# Editing a minibinder against a Larkinella response regulator

The target was a response regulator from Larkinella, or possibly one domain of it.

Target sequence: MKLPNAQQFGKADLSVRVLIVEDNFINQTFLSTLLRKYGIPSIVVSNGLEAVNFLKTQTVDLVLMDIQMPVMDGLTATQQIRQQLGLQIPVVAVTSNPEFDARPRCQEAGMDDFLAKPIQKKQLEGILERFLLLKATKPPIVDQSYLREITGDDNELIGELITFFKSELPINRQALFEAIEHNKRDQFDHLAHRFRSSLNSVAMLDIAAGLKKLEKNPALTNEEIHNQLTLLFNEIVAGLQSLEEFIKK

Starting minibinder: MPFFSSKARYLFSLLYRFNEKYFDEFFKKNGGEVVKLLDGDDDDNEVVVITQFIKFIREKRKQ

Backbone model:
Amino acid sequence: MKLPNAQQFGKADLSVRVLIVEDNFINQTFLSTLLRKYGIPSIVVSNGLEAVNFLKTQTVDLVLMDIQMPVMDGLTATQQIRQQLGLQIPVVAVTSNPEFDARPRCQEAGMDDFLAKPIQKKQLEGILERFLLLKATKPPIVDQSYLREITGDDNELIGELITFFKSELPINRQALFEAIEHNKRDQFDHLAHRFRSSLNSVAMLDIAAGLKKLEKNPALTNEEIHNQLTLLFNEIVAGLQSLEEFIKK
Amino acid sequence: MPFFSSKARYLFSLLYRFNEKYFDEFFKKNGGEVVKLLDGDDDDNEVVVITQFIKFIREKRKQ
Repeated sequence: MKLPNAQQFGKADLSVRVLIVEDNFINQTFLSTLLRKYGIPSIVVSNGLEAVNFLKTQTVDLVLMDIQMPVMDGLTATQQIRQQLGLQIPVVAVTSNPEFDARPRCQEAGMDDFLAKPIQKKQLEGILERFLLLKATKPPIVDQSYLREITGDDNELIGELITFFKSELPINRQALFEAIEHNKRDQFDHLAHRFRSSLNSVAMLDIAAGLKKLEKNPALTNEEIHNQLTLLFNEIVAGLQSLEEFIKK
Repeated sequence: MPFFSSKARYLFSLLYRFNEKYFDEFFKKNGGEVVKLLDGDDDDNEVVVITQFIKFIREKRKQ
């Protein structure tokens, strides 16, 4: 039997989820943020004991297991997952020293692959492709699930983010268009680079990627940049309407 | 204090303008890791820092 091709695996597969086992809050956030860009929900626990306890009653399709953690390390946790729970879920080691510390011991514990810290986007993508048959999907204009996650469904905090972004928007728009209209390409590149931070703050990640394509691009004329910038700001307006609708419920 | 990249300085200014009350505390607690993440020019790392700051505000408001 041939496996389904990658086109059958995607964002609509809501049963695909990942367990992140990591005690460092920044690493937890980095992994969960990258997984969300691929439409993959994740659960975060802080140690191996929590991971084993979670897997007693819940299923996931992949475990990202930090090796060195307090309470129960990742090798011990994986041994228990394999031997005591009898589960064959893919377990990928996350390690600061993959070349020296991990390979033989991780294989003996039952781990299936490695991610080196600091975790790089391409390495994670490779893991997702191997174990989840995932192919990249285009992120939405506004990732409403991301905003809900980071704010804890706090509509007041979401509203504050929207209000702040809206207060910054006219100045950034005026500066970007003025720079292009006066043929100030270095200034445009600088302002666009900065404005991507504002777009990221409200989860307009696709729009930020579109703006990045205009930066430092000698193949584009000022008229082409102006036209594409106009389209991007139309998308920003649509994204703001989506955000405001989101907090109304 | 090490020199911050131009983008890191702008992001810190943006976050500070968003919420002055919690930014200084957030940076005091997490600044070393945050600066290291922002050493590269990668929007994904910037999103991680923004996420951490928003979660920090959320947790402080619960107290």

All structures and changes in binding described here were computed, not measured.

## Along the binder's first and third helices

The first variant made Ile50Val and Thr51Val in the binder's third helix. Ile50 had rested against target Asn200 and Ser201, while Thr51 touched target Thr29 and Ile150 and hydrogen-bonded to Tyr146. Predicted binding was reduced, and the starting design stayed. Val50 no longer reached Asn200, and Val51 lost Thr29 and the hydrogen bond. The shorter reach at position 50 may have mattered, though the edits were not separated.

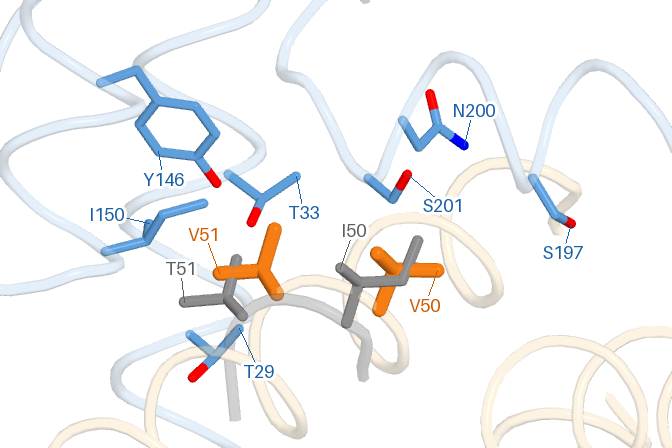
Ile50Val and Thr51Val near target Tyr146, Asn200 and Ser201, with old side chains gray, new ones orange and target residues blue. Dashes in these pictures mark polar contacts in a single prediction; some don't hold up in repeat predictions, and the text doesn't count them.

Next came Tyr10Asp and Asn30Tyr. Tyr10, in the first helix, had lain against target Arg194 and Ser197; Asn30, in the second, had no steady partner. The computed outcome was an improvement, and both edits were carried forward. Asp10 kept only Arg194, and Tyr30 made no steady contact. An acid plausibly suits an arginine neighbor, but no salt bridge appeared there, and either edit could have contributed.

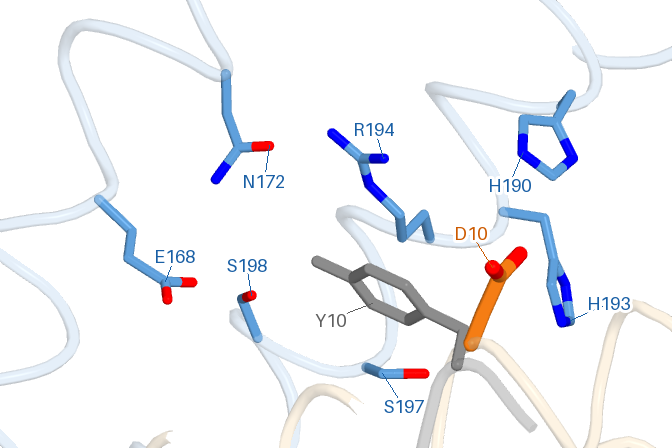
Tyr10Asp beside target His193, Arg194 and Ser197.

Leu14Ile and Ile54Lys changed two hydrophobic residues: Leu14 sat against target Phe164, Ser197 and Ser198, and Ile54 against target Ile150 and Leu161. The outlook for binding was strongly negative, and the pair was dropped. The binder could not be placed with confidence, so any explanation is tentative, but burying a lysine among aliphatic side chains is usually costly.

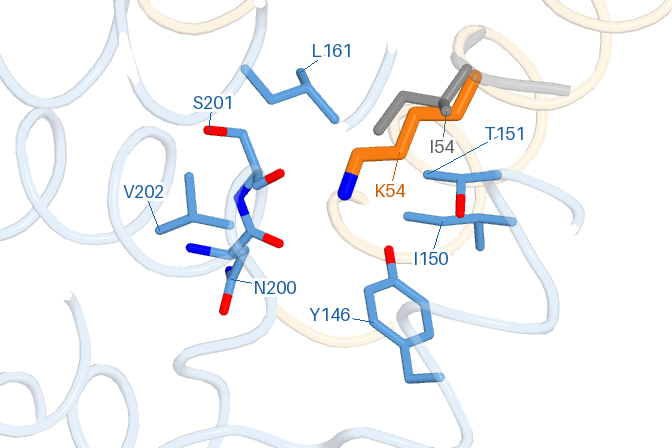
Ile54Lys laid onto the earlier design's pose, near target Ile150 and Leu161.

Asp10Thr and Asp43Gln replaced two acids, the first touching target Arg194 and the second salt-bridged to target Arg196 and Lys212. This variant was predicted to bind less well than the best design so far and was set aside. Thr10 touched target His193 and Arg194, but Gln43 held nothing steadily. Losing both salt bridges seems the likelier cause.

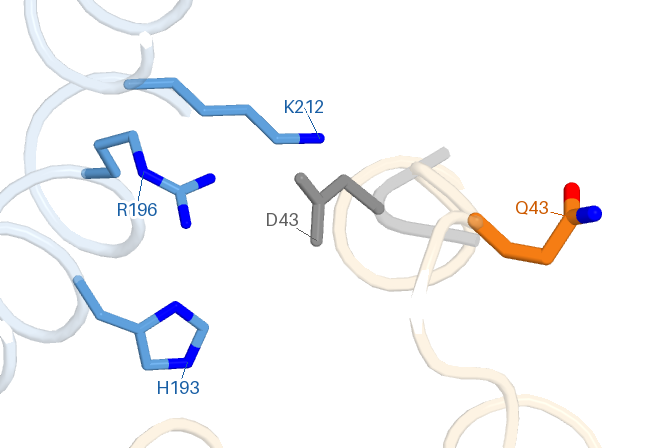
Asp43Gln near target His193, Arg196 and Lys212.

Ser6Gln altered a first-helix residue without a steady partner, and Ile50Leu one that now touched target Ser197 and Ser201. According to the prediction, the binder held the target better, and this became the best design so far. Gln6 reached target His190, while Leu50 lay against Asn200 and Ser201. The added contact, leucine's shape or its greater comfort in a helix could each have helped.

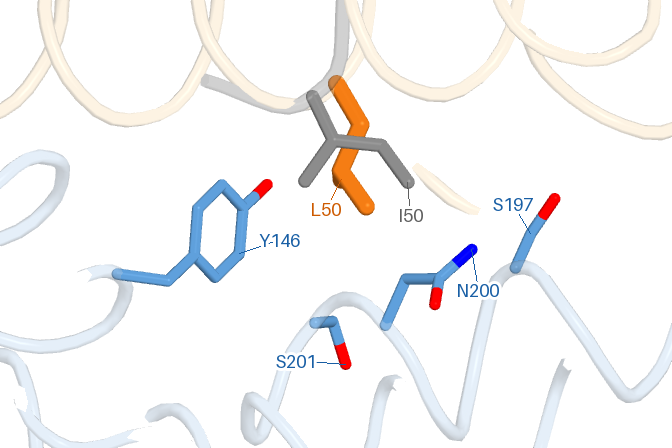
Ile50Leu among target Tyr146, Ser197, Asn200 and Ser201.

Asn45Glu and Lys62Arg changed two third-helix residues with no steady hold on the target. The variant came out about neutral for predicted affinity and was not kept. Neither new side chain found a partner, which probably explains the indifference.

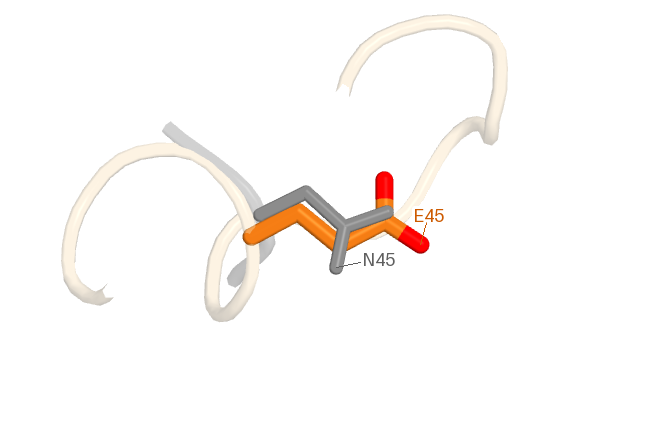
Asn45Glu, with no target residue close enough to be drawn.

## Around target Phe164 and His193

Leu14Val shortened a side chain touching target Phe164 and Ser197, while Glu46Phe replaced a third-helix acid hydrogen-bonded to target His193. With these applied, binding was expected to fall sharply, and they were discarded. Val14 retained only Phe164, and Phe46 rested on Ser197 without the hydrogen bond. Poorer filling and the lost polar contact may both have counted.

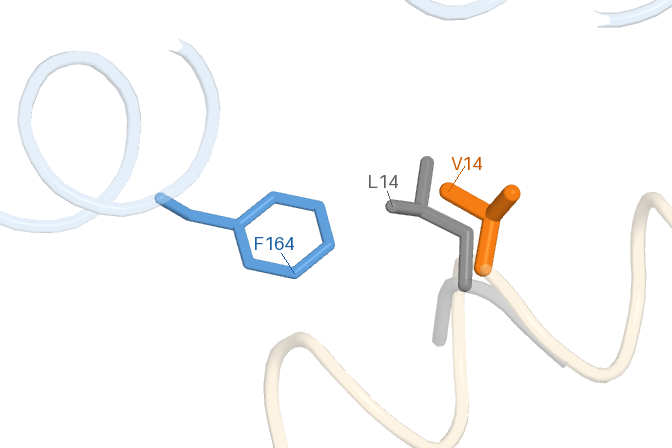
Leu14Val beside target Phe164, with the old binder laid onto the new pose.

Arg17Gly and Phe18Leu, in the first helix, came with Asp43Gln. Arg17 had leaned on target Phe164 and paired with Glu168; Phe18 covered target Glu160, Leu161 and Phe164; Asp43 bridged target Arg196 and Lys212. The modelled result was a large loss, and none was kept. Gly17 hardly reached Phe164, Leu18 lost Glu160, and Gln43 made only a hydrogen bond to Lys212. The binder had shed salt bridges and packing together, and glycine may also have loosened the helix.

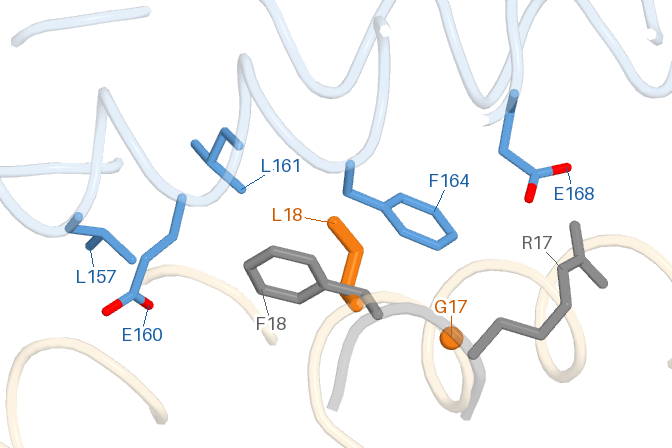
Arg17Gly and Phe18Leu facing target Glu160, Leu161, Phe164 and Glu168.

Gln6Lys, Lys7Leu and Arg17Leu all lay in the first helix. Gln6 had touched target His190, Lys7 grazed His193, and Arg17 engaged Phe164 and Glu168. Predicted prospects were much poorer, so the best design so far stood. Leu7 settled against His193 and Leu17 kept Phe164, but the Glu168 salt bridge vanished and Lys6 sat near target Lys216. Hydrophobic contact apparently could not offset the less favorable charges.

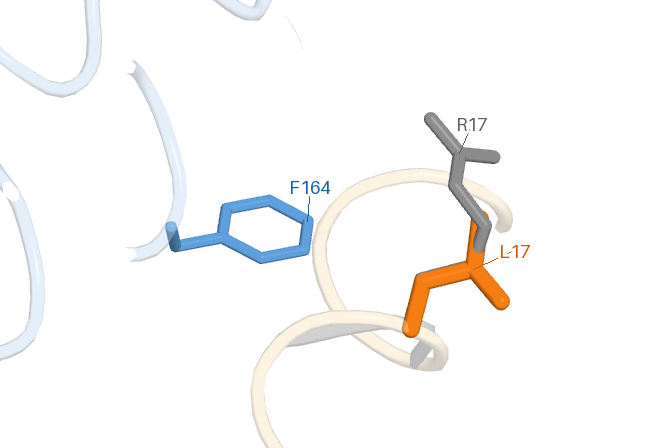
Arg17Leu beside target Phe164, with the old binder laid onto the new pose.

## The charged flanks of the interface

Glu46Asp and Val47Asp changed third-helix neighbors, one hydrogen-bonded to target His193, the other resting on target Tyr146. Carrying them, the binder was impaired in modelled binding, and they were dropped. Asp46 kept the hydrogen bond but lost its packing, while Asp47 traded Tyr146 for a hydrogen bond to target Asn200. That trade may not have repaid the cost of stripping water from a carboxylate.

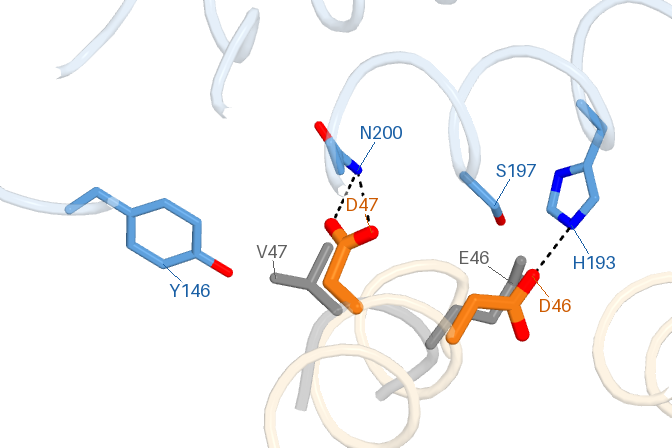
Glu46Asp and Val47Asp near target Tyr146, His193 and Asn200.

Phe18Met replaced the ring covering target Glu160, Leu161 and Phe164, and Lys55Glu reversed a third-helix charge paired with target Glu149. The prediction made this binder much worse at holding the target, and it went no further. Met18 touched only Phe164; Glu55 lay against target Ile150 without the salt bridge. Thinner packing and an acid on an acidic flank were both plausible causes.

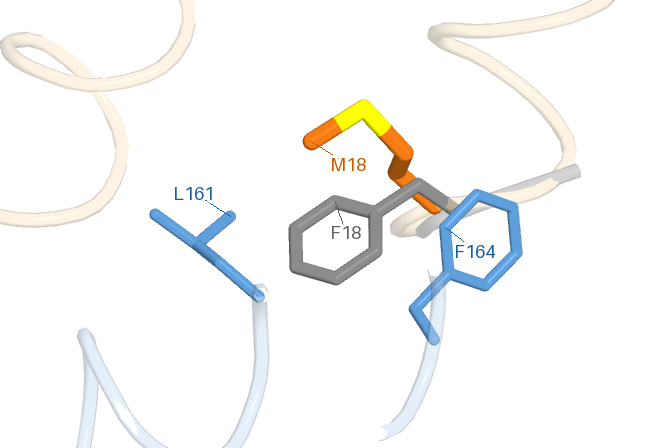
Phe18Met near target Leu161 and Phe164, with the old binder laid onto the new pose.

Arg17Leu returned with Arg61Gln. Arg17 had engaged target Phe164 and Glu168, while Arg61, at the third helix's far end, touched target Leu157 and paired with Glu160. The variant was computed to be strongly affinity-reducing and was rejected. Leu17 again kept only Phe164, and Gln61 merely brushed target Asp154, Leu157 and Glu160. The two lost salt bridges suggested that this acidic surface favors positive partners.

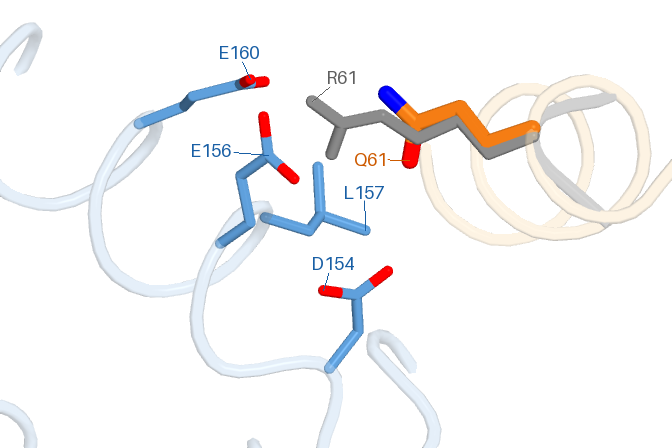
Arg61Gln near target Asp154, Glu156, Leu157 and Glu160.

Arg58Trp accompanied Arg61Asp. Arg58 had touched target Thr151 and Gly152 and hydrogen-bonded to the Glu149 backbone; Arg61 held target Leu157 and Glu160. Expected binding was greatly reduced, and neither edit survived. Trp58 preserved the packing but not the hydrogen bond, and Asp61 had no steady contact. Trading two positive charges for one negative probably suited this surface poorly.

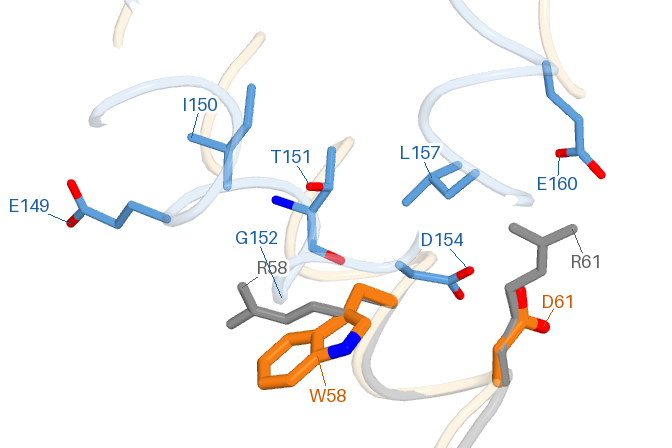
Arg58Trp and Arg61Asp near target Glu149, Thr151, Gly152 and Glu160.

Glu46Lys and Lys55Asn altered the binder's partners for target His193 and Glu149, respectively. The predicted outcome was a heavy loss, leaving the best design so far in place. Lys46 still hydrogen-bonded to His193, but Asn55 scarcely reached target Glu149 or Ile150. The missing salt bridge may have been responsible, as may the extra positive charge facing a basic stretch of the target.

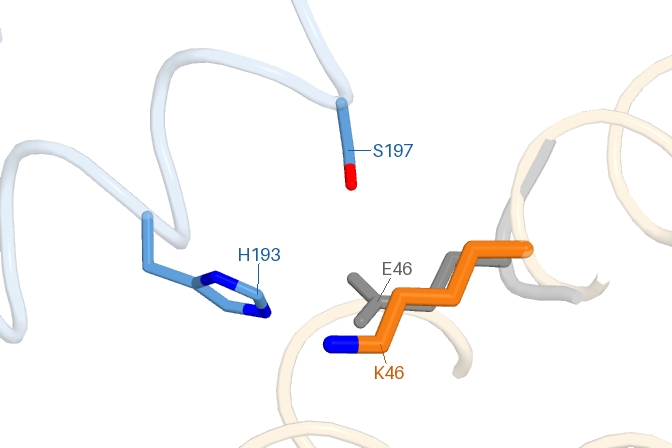
Glu46Lys beside target His193 and Ser197.

## The packing face of the third helix

Asn19Ser, Val47Leu and Glu59Asn came together. Val47 had touched target Tyr146, whereas Asn19, in a loop, and Glu59, in the third helix, had no steady partners. The computed outlook was positive, and all three were carried forward. Leu47 reached target Thr33, Lys37 and Asn200 instead of Tyr146; Ser19 stayed free, and Asn59 grazed target Phe25. The binder's Tyr30 also now met target Phe25 and Ile26. Leucine's longer reach was a likely contributor, though it was not tested alone.

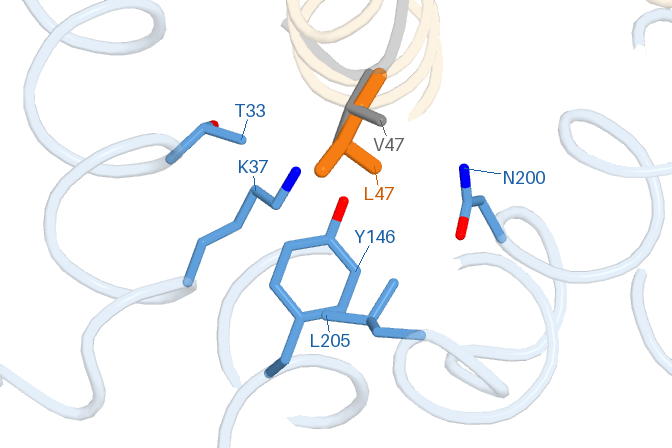
Val47Leu among target Thr33, Lys37, Tyr146 and Asn200, with the old binder laid onto the new pose.

Thr51Ala removed a side chain touching target Thr29 and hydrogen-bonded to Tyr146, while Lys62Arg revisited a position without a steady partner. Modelled binding was essentially unchanged, and the variant was not adopted. Ala51 only brushed target Tyr146 and Ile150, and Arg62 grazed Gly152. The threonine's hydrogen bond therefore seemed dispensable, at least in this background.

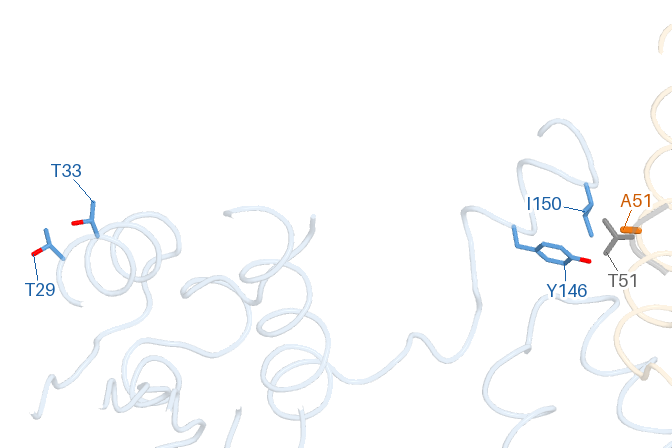
Thr51Ala near target Thr29, Tyr146 and Ile150.

Leu14Ala and Ile54Leu changed the residue against target Phe164 and Ser197 and the one against target Ile150 and Leu161. The prediction left the binder far worse at holding the target, and both were discarded. Ala14 hardly met Phe164, and Leu54 kept Ile150 but lost Leu161. Both edits probably left the hydrophobic patch less well covered.

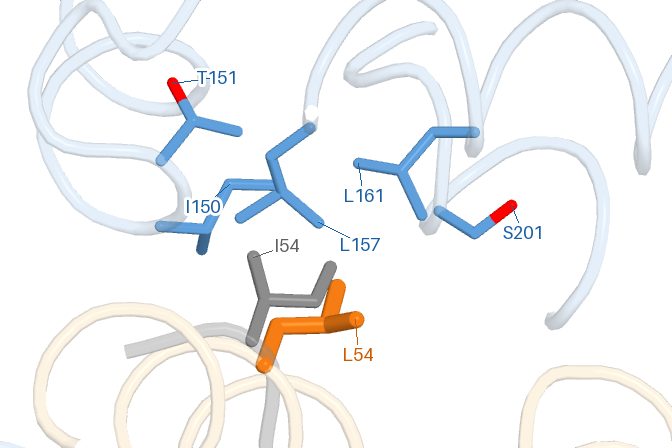
Ile54Leu near target Ile150, Leu157 and Leu161.

## What this target wants

The best design overall carried Ser6Gln, Tyr10Asp, Asn19Ser, Asn30Tyr, Val47Leu, Ile50Leu and Glu59Asn. It was predicted to bind far better than the start, with a confidently modelled interface.

Final minibinder: MPFFSQKARDLFSLLYRFSEKYFDEFFKKYGGEVVKLLDGDDDDNELVVLTQFIKFIRNKRKQ

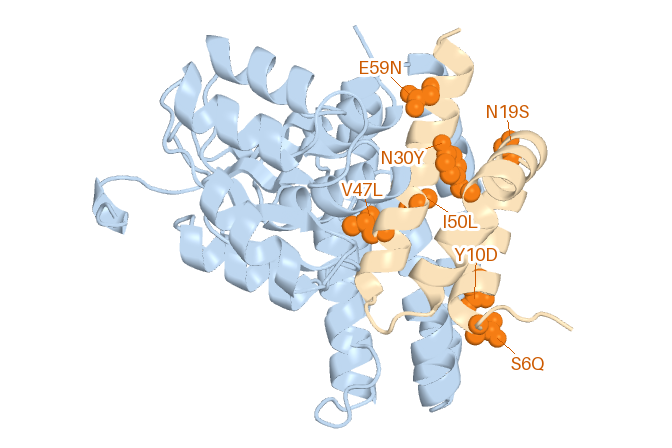
The final complex, with the target pale blue, the binder pale orange and side chains that differ from the start as orange spheres.

Because edits always came in groups, single-position preferences remain inferences. The predictions favored a well-filled hydrophobic center, with the binder's Leu14, Phe18 and Ile54 covering target Ile150, Leu161 and Phe164. They also favored leucine at binder positions 47 and 50, flanking target Asn200.

Around that center, they favored complementary charge. The binder's Arg17, Lys55 and Arg61 paired with target Glu168, Glu149 and Glu160, while Arg58 held the target's backbone. On the basic side, binder Asp43 met target Arg196 and Lys212, Glu46 met His193, and Asp10 sat by Arg194. Binder positions 45, 51 and 62 tolerated some change.

The predictions argued against shrinking or reshaping the central hydrophobic residues, placing charge at binder positions 47 or 54, and neutralizing or reversing the charges on either flank.